The target is a LuxR family transcriptional regulator from Synechococcales, possibly a single domain of it: MPTSDLSPAELSVVRLLLEGLSNKAIAQRRVLSIRTVETHISHALGKTGCRSRLELMLWMLARERHQRPEPAGTLPSLPA

The starting binder is an antibody Fv: VH: QITLKESGPTLVKPTQTLTLTCTVSGFSVSDYKVHWIRQPPGKALEWLGVILHMGITIYNAAFMSRLTITKDNSKNQVVLTMNNMDPVDTATYYCARSPDGSNYFEYWGQGTLVTVSS VL: DIQMTQSPSSLSASVGDRVTITCKASQDITDYLAWYQQKPGKAPKLLIYDASKRYTGVPDRFSGSGYGTDFTFTISSLQPEDIATYFCQQSLLFSATFGQGTKLEIK

Co-folded model of the target and the binder:
């Protein structure tokens, strides 16, 4: 999958969406406030162009499944 | 007591398909994610993939074209299938469990050495 | 991909010595770093997770520190049973990556 501009903190939160964790559960695991978790998700939505938590989950799943050395498909390209 | 155990063939010819089974005890594969990790002789560990508790799979990009991980919740088993084996795939193969929310490996199987040669 | 680089690749020390191994990540991984011990013919054994937390049953002489890209693993007083290879691993991504290992020997 081409890299995104997500920060390490944003990645750690967004990948947990794939494990089915709620924002409260994520906050507890990361020792963050729920508001901070919401902020990370909001920033990730902006950076990826996703419009919802569901789209972000799908975006992240596609990213994790298509970490390929060659560009292909409809997924976002690597940054320059 | 939590245990994982790898089973399957120890010798595979080039181009053949490897199938390994991880049988777990002390927890349910319907509740936890299980990973496959390998270690070529004298080399670093390589993560191959994971199957999440609900069945979503995520694979290492270097192997994803020939790798499939499935599970059978009723048998408490996770299965690795790797196509088109090559001598460079000779390694000890492990299954391992990580906790929810983290990707470190707290429980490992004993490992099984798979040799790929004519 | 996040590359993990360990140093040194091998180390010889006496019983009672303080041993330090370092690990560097190619990208910021915050505290998502684990350390493992592996003896010949055996699976790795988790010692440290989240950079500094000892796993259950791990002796106090094992410790870890670091954040971001630079991490340190320490054995405060080396024991004979600590002969092994030690690995770091980033645990931020599902696609885990491991250091190449540090082989520790007792002189």
């Amino acid at each position: 999958m081409p890299t995104s501009d997500l920060s390490p903190a944003e990645l750690s939160v967004v990948r947990l969406l794939l494990e089915g964790l709620s924002n409260k559960a994520i906050a507890q695991r990361r020792v963050l406030s729920i508001r901070t978790v919401e902020t990370h998700i909001s920033h990730a939505l902006g950076k990826t162009g996703c419009r919802s938590r569901l789209e972000l989950m799908l975006w992240m799943l596609a990213r994790e499944r298509h970490q390929r050395p060659e560009p292909a498909g409809t997924l976002p390209s690597l940054p320059a | 007591q939590i245990t994982l155990k790898e089973s399957g063939p120890t010798l595979v010819k080039p181009t053949q398909t490897l199938t390994l089974t991880c049988t777990v005890s002390g927890f349910s594969v319907s509740d936890y994610k299980v990973h496959w990790i390998r270690q070529p002789p004298g080399k670093a560990l390589e993560w191959l993939g994971v199957i999440l508790h609900m069945g979503i799979t995520i694979y290492n990009a270097a192997f994803m074209s020939r790798l499939t991980i499935t599970k059978d919740n009723s048998k408490n088993q996770v299965v690795l299938t790797m196509n088109n084996m090559d001598p460079v795939d000779t390694a000890t193969y492990y299954c391992a469990r990580s906790p929810d929310g983290s990707n470190y490996f707290e429980y490992w199987g004993q490992g099984t050495l798979v040799t790929v040669s004519s | 991909d996040i590359q993990m680089t360990q140093s040194p690749s091998s180390l010889s020390a006496s019983v009672g010595d303080r041993v330090t191994i370092t690990c560097k990540a190619s990208q910021d991984i915050t505290d998502y770093l684990a350390w493992y011990q592996q003896k010949p013919g055996k699976a790795p054994k988790l010692l440290i997770y989240d950079a500094s937390k000892r796993y259950t049953g791990v002796p106090d002489r094992f410790s870890g520190s670091g954040y971001g890209t630079d991490f340190t693993f320490t054995i405060s007083s080396l024991q004979p049973e600590d002969i092994a290879t030690y690995f770091c691993q980033q645990s931020l991504l599902f696609s885990a990556t491991f250091g190449q290992g540090t082989k520790l020997e007792i002189k």

The site is mostly helical, with target P8 and L18 offering nonpolar surface among the charged R15, E19, R29, R30 and E64. Residues are numbered sequentially along each chain, not by an antibody scheme. All structures and binding effects here are computed, and none has been measured in an experiment.

What happens with light-chain Y to Q at position 32, where the tyrosine lies against target S12 and R30 and hydrogen-bonds to R30? The variant ranks about level with the start and is not kept. Glutamine only grazes target R15 and R30, and heavy-chain G101 loses its backbone hydrogen bond to R15. The contacts do not explain why these losses cost so little.

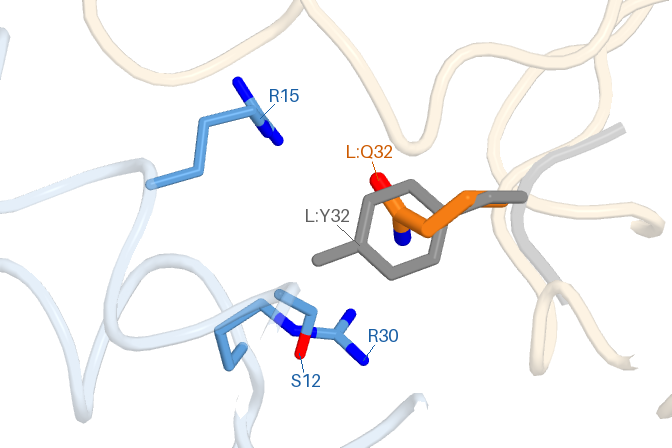
Light-chain Y to Q at position 32 beside target S12, R15 and R30, with the old side chain gray, the new one orange and target residues blue. Dashes in these pictures mark polar contacts in a single prediction; the description keeps to bonds found in a majority of the models.

How about light-chain Y to N at position 32 together with F to Y at position 94, whose ring rests on target R15, L18, E19 and E64? The prediction is again about even, so the start stays. The asparagine hydrogen-bonds to target R15 and R30. The tyrosine keeps most of the ring's packing and forms hydrogen bonds with R15, E19 and E64, while heavy-chain G101 loses its bond to R15. New hydrogen bonds may do little more than replace those made with water.

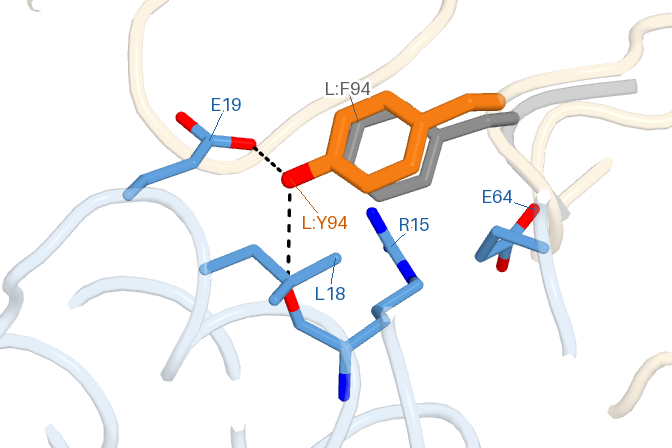
Light-chain F to Y at position 94, with target R15, L18, E19 and E64.

What follows from heavy-chain N to K at position 103 and light-chain L to W at position 92? The asparagine brushes target R15, while the leucine touches P8 and S12 and makes a backbone hydrogen bond to R15. This pair is expected to reduce affinity. No reliable pose emerges, though a positive charge near an arginine or the bulk of tryptophan could be responsible.

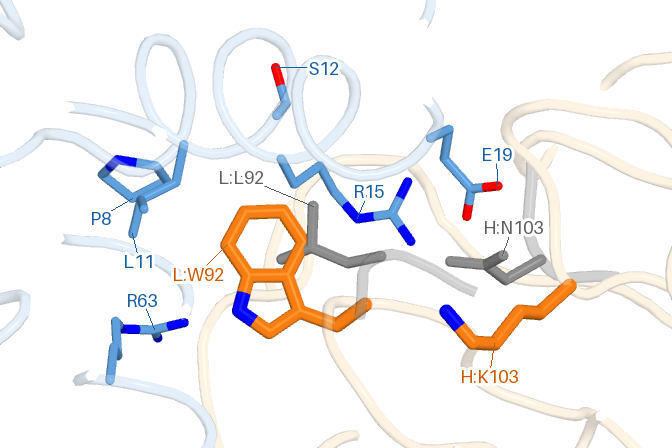
Light-chain L to W at position 92 and heavy-chain N to K at position 103, with target P8, S12, R15 and E19.

Heavy-chain K33 forms a salt bridge with target E19, and heavy-chain S102 lightly touches R15 and E19. What do K to G at position 33 and S to G at position 102 do? They come out behind in the prediction, with the binder's placement uncertain. Losing the charge pair is a plausible cause, but glycines may also loosen the loops.

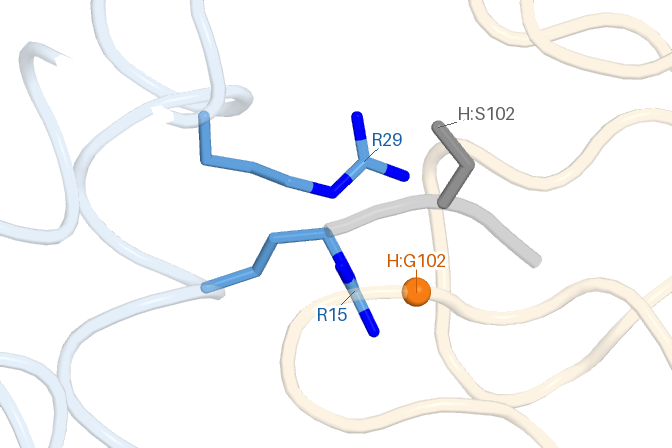
Heavy-chain S to G at position 102, with target R15 and R29.

Does light-chain S to L at position 95 matter, given that the serine has no consistent target contact? The ranking hardly moves, and the mutation is left behind. Leucine just reaches target E64 and H66, probably burying too little surface to count.

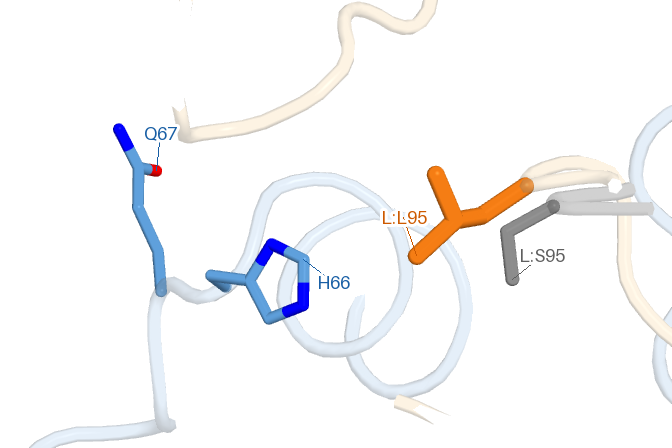
Light-chain S to L at position 95, with target H66 and Q67.

And heavy-chain I to F at position 56, where isoleucine skims target L61 and R65? This variant is inferior by the score. Without a dependable pose the reason stays open, though a rigid ring may not fit here.

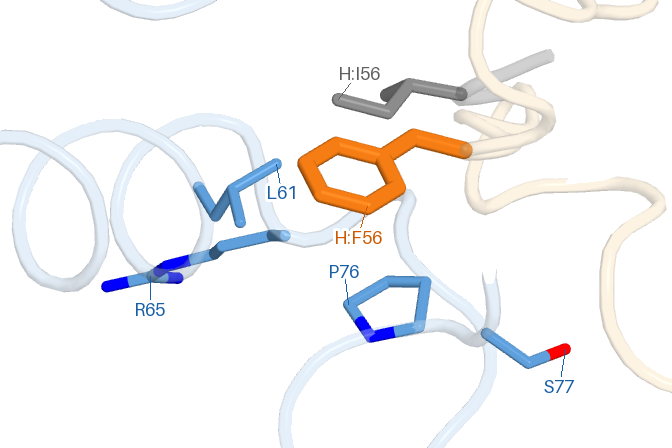
Heavy-chain I to F at position 56, with target L61, R65, P76 and S77.

What should we expect from heavy-chain T to S at position 57 with light-chain S to D at position 95? The threonine has a backbone hydrogen bond to target R65, and the serine has no steady partner. The pair ranks lower, and its geometry is unresolved. Since leucine at light-chain position 95 is tolerated near target E64, aspartate's negative charge is a suspect, but neither mutation is tested alone.

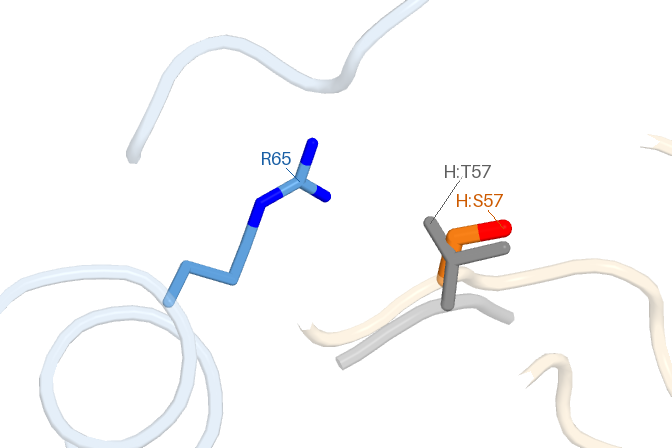
Heavy-chain T to S at position 57, with target R65.

Heavy-chain I58 leans on target E64, and light-chain D28 on target P8. How do I to E at position 58 and D to M at position 28 fare? Together they are predicted to destabilize the complex. The new contacts cannot be assigned with confidence, although repulsion between the new glutamate and target E64 is a reasonable guess.

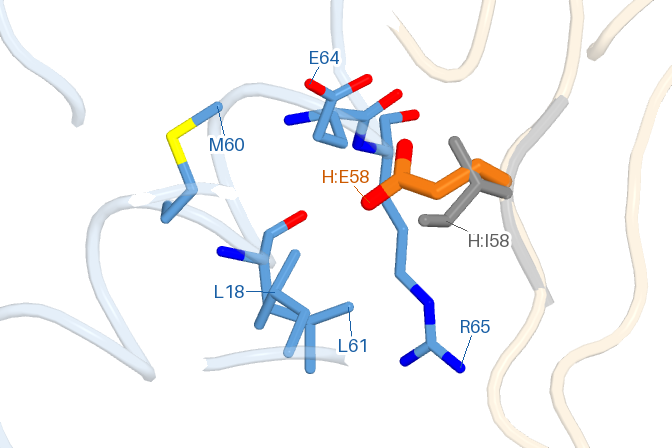
Heavy-chain I to E at position 58, overlaid on the earlier pose, with target L18, L61, E64 and R65.

What about light-chain L to Q at position 92 and F to L at position 94, which between them cover target P8, S12, R15, L18, E19 and E64? The variant ranks lower than the start and settles into no trustworthy pose. Both mutations remove nonpolar surface, so thinner packing may be the cause.

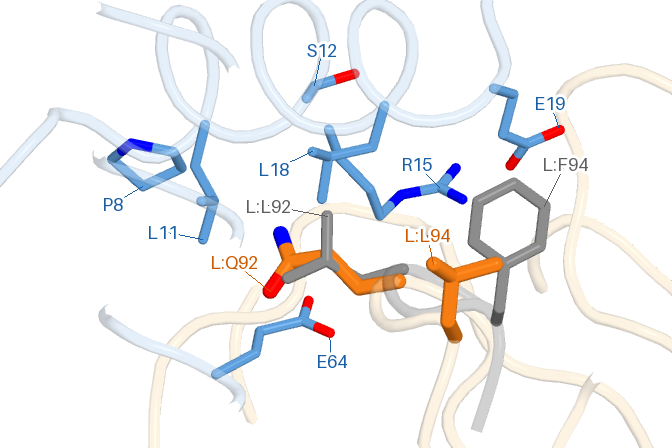
Light-chain L to Q at position 92 and F to L at position 94, with target P8, S12, R15, L18, E19 and E64.

Where does light-chain T to L at position 30 land, given that the threonine sits against target P8? It comes out far ahead in the prediction and becomes the best design so far. Leucine covers both P8 and A9, nonpolar residues that probably suit it better than they suit the shorter, polar threonine. Elsewhere, light-chain L93 gains packing against target L11, while heavy-chain G101 gives up its bond to R15.

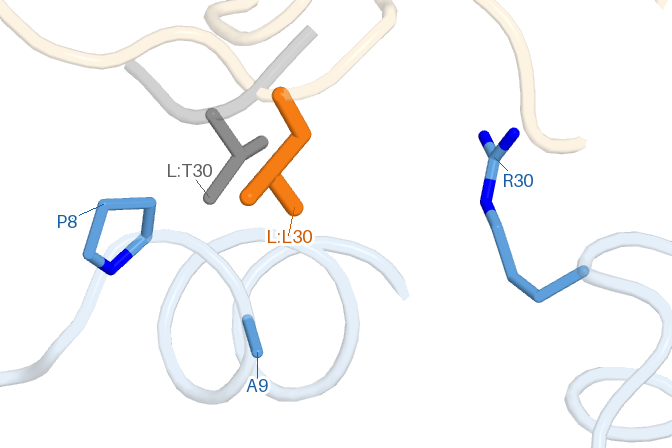
Light-chain T to L at position 30, with target P8, A9 and R30.

With that leucine in place, what comes of heavy-chain G to L at position 101 and light-chain F to D at position 94? The glycine now has backbone hydrogen bonds to target E19 and R30, and the ring still contacts R15, L18, E19 and E64. The pair is expected to reduce affinity sharply. No convincing pose results. An aspartate between target glutamates looks unfavorable, and the leucine may also disturb its loop.

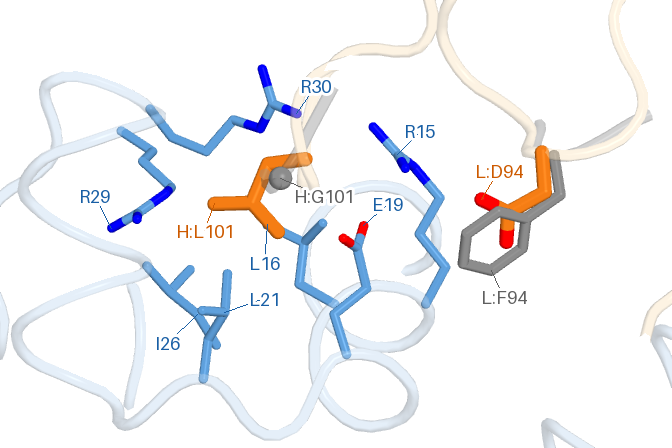
Heavy-chain G to L at position 101 and light-chain F to D at position 94, overlaid on the earlier pose, with target R15, E19, R29 and R30.

Heavy-chain L52 touches target L18 and E19, while light-chain L92 touches S12 and bonds to R15. What happens with L to R at position 52 and L to Y at position 92? The variant is far inferior by the score. The binder adopts a different pose, with the arginine hydrogen-bonded to the backbone of target L78 and the tyrosine engaging R15 and E64. Perhaps the earlier arrangement cannot hold one or both larger side chains.

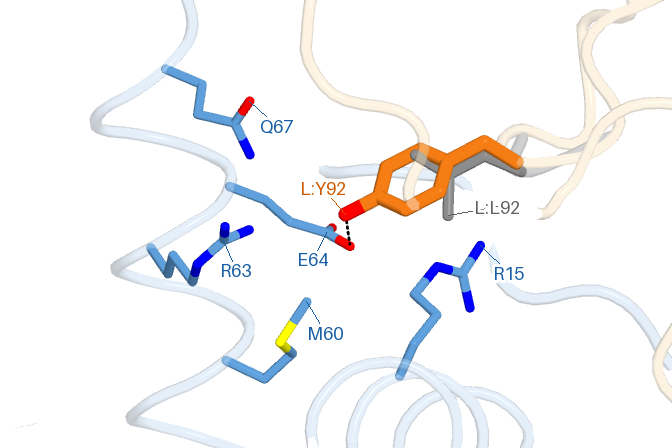
Light-chain L to Y at position 92, with the old binder overlaid on the new pose, near target R15, M60, R63 and E64.

How does heavy-chain I to P at position 58 do, replacing the side chain that rests on target E64? It ranks lower than the best design so far. Proline scarcely reaches E64, and neighboring heavy-chain T57 loses its backbone hydrogen bond to target R65, suggesting a distorted backbone. New packing by heavy-chain M64 on R65 and light-chain L92 on P8 apparently fails to compensate.

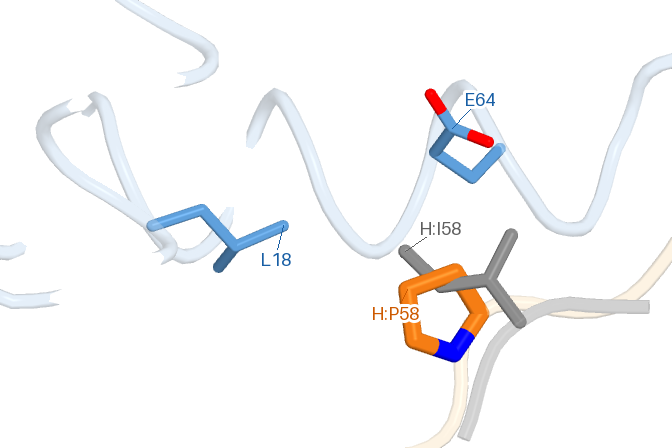
Heavy-chain I to P at position 58, with target L18 and E64.

What of heavy-chain G to Y at position 101 with light-chain S to Y at position 91? The glycine bonds to target E19 and R30, and the serine grazes R15. The pair is predicted to stabilize the complex, and both mutations are carried forward. Heavy-chain Y101 lies against target R29 and makes a backbone hydrogen bond to R15, while light-chain Y91 has no lasting target contact.

Nearby, light-chain L92 shifts from target S12 to P8, light-chain L93 meets R15, and light-chain F94 gains a backbone hydrogen bond to E64. Heavy-chain D100 also no longer sits close to the like-charged target E19. The benefit may therefore be indirect, and neither tyrosine can claim it alone.

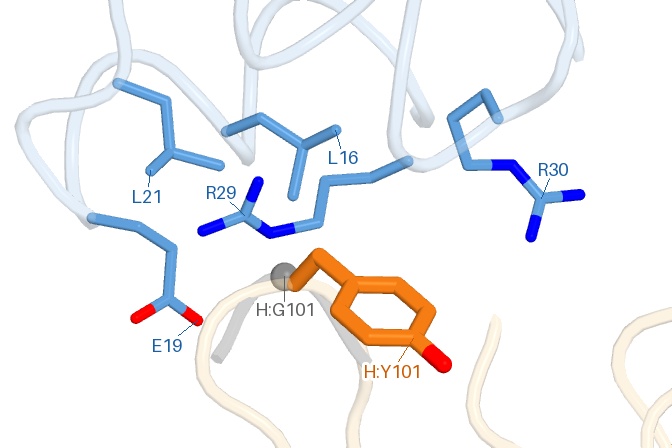
Heavy-chain G to Y at position 101, with target L16, E19, L21, R29 and R30.

Heavy-chain D100 now forms a salt bridge with target R29, which heavy-chain Y101 also touches. What results from D to V at position 100 and Y to G at position 101? This variant ranks far higher and becomes the best design so far. Valine makes a backbone hydrogen bond to target R29, and the restored glycine bonds to R15 and E19. Heavy-chain H53 gains packing and a hydrogen bond at target E19, and light-chain Y32 bonds to R15, though light-chain L30 leaves A9. A neutral residue beside a flexible glycine may let the loop settle around E19, but the two effects are not separated.

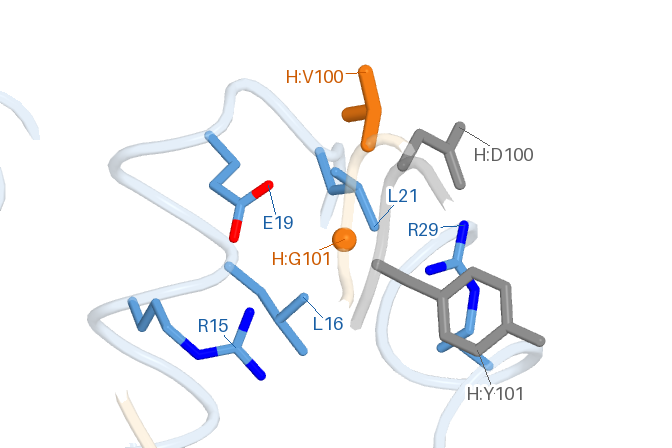
Heavy-chain D to V at position 100 and Y to G at position 101, with target R15, L16, E19, L21 and R29.

How do heavy-chain S to W at position 102 and light-chain L to F at position 93 compare? The serine brushes target R15, E19 and R29, and the leucine nestles among L11, R15, M60 and E64. The variant comes out behind in the prediction. Tryptophan meets target R29, phenylalanine trades M60 for V14, and light-chain D50 gains a salt bridge to R30. However, heavy-chain I58 and A61 lose target E64 and H66, and light-chain Y32 loses its bond to R15, so the added bulk may displace useful contacts.

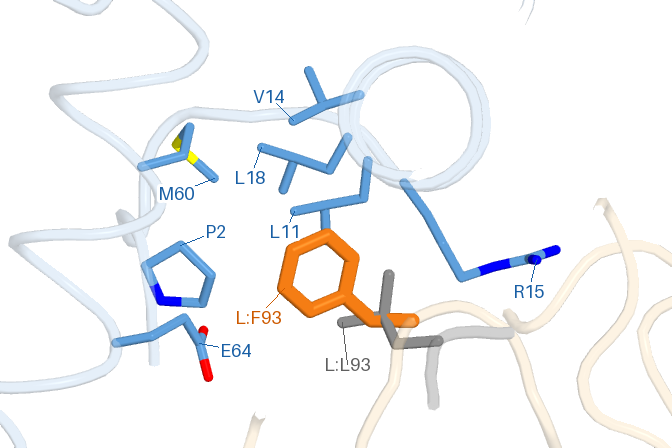
Light-chain L to F at position 93, with target L11, V14, R15, M60 and E64.

What does light-chain F to R at position 94 do, where the ring lies among target R15, L18, E19 and E64? It is predicted to destabilize the complex greatly. Arginine forms a salt bridge with E64 but gives up the ring's other contacts, while heavy-chain T57, I58 and A61 lose their holds on target R65, E64 and H66. The charge pair seems a poor substitute for broad aromatic packing.

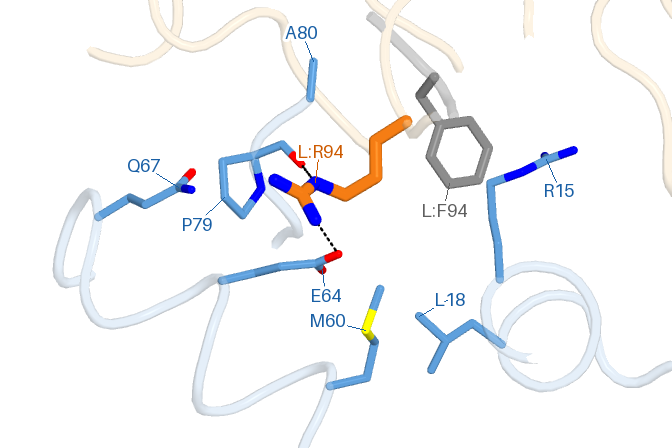
Light-chain F to R at position 94, with target R15, L18, M60 and E64.

The best design overall ranks far higher than the start. It carries light-chain T to L at position 30, light-chain S to Y at position 91 and heavy-chain D to V at position 100: VH: QITLKESGPTLVKPTQTLTLTCTVSGFSVSDYKVHWIRQPPGKALEWLGVILHMGITIYNAAFMSRLTITKDNSKNQVVLTMNNMDPVDTATYYCARSPVGSNYFEYWGQGTLVTVSS VL: DIQMTQSPSSLSASVGDRVTITCKASQDILDYLAWYQQKPGKAPKLLIYDASKRYTGVPDRFSGSGYGTDFTFTISSLQPEDIATYFCQQYLLFSATFGQGTKLEIK

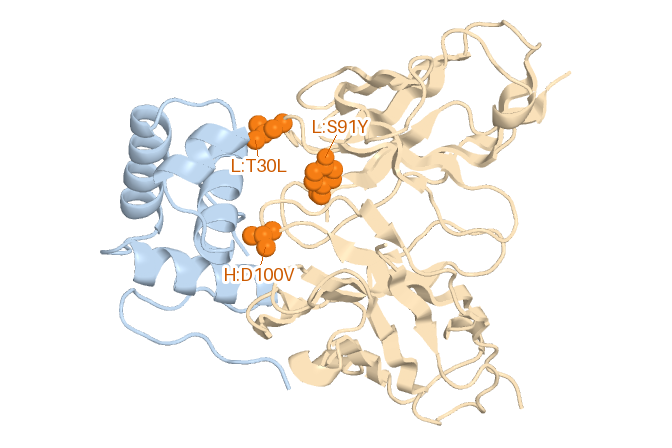
The whole final complex, with the target pale blue, the binder pale orange and side chains that differ from the start as orange spheres.

So what does this target want from a binder? The predictions favor leucine at light-chain position 30, beside target P8, the only gain traced to a single mutation. They also favor an aromatic ring at light-chain position 94, across target R15, L18, E19 and E64. Tyrosine appears tolerated there, while arginine ranks far lower. Light-chain L92 and L93 extend the packing, although their replacements are tested only in pairs, and light-chain position 32 accepts smaller polar residues.

On the heavy-chain side, the favored design keeps K33 paired with target E19 and has I56, T57 and I58 along target L61, R65 and E64. It combines a neutral heavy-chain V100 with G101, whose backbone bonds reach target R15 and E19. Light-chain Y91 accompanies them, with its own contribution unknown.

The predictions argue against charge at light-chain position 94, phenylalanine at heavy-chain position 56 and proline at heavy-chain position 58. Less certainly, they discourage acidic side chains near target E64 and large rings at light-chain positions 92 and 93. Even on this highly charged site, they tend to favor well-fitted packing and backbone hydrogen bonds over extra salt bridges.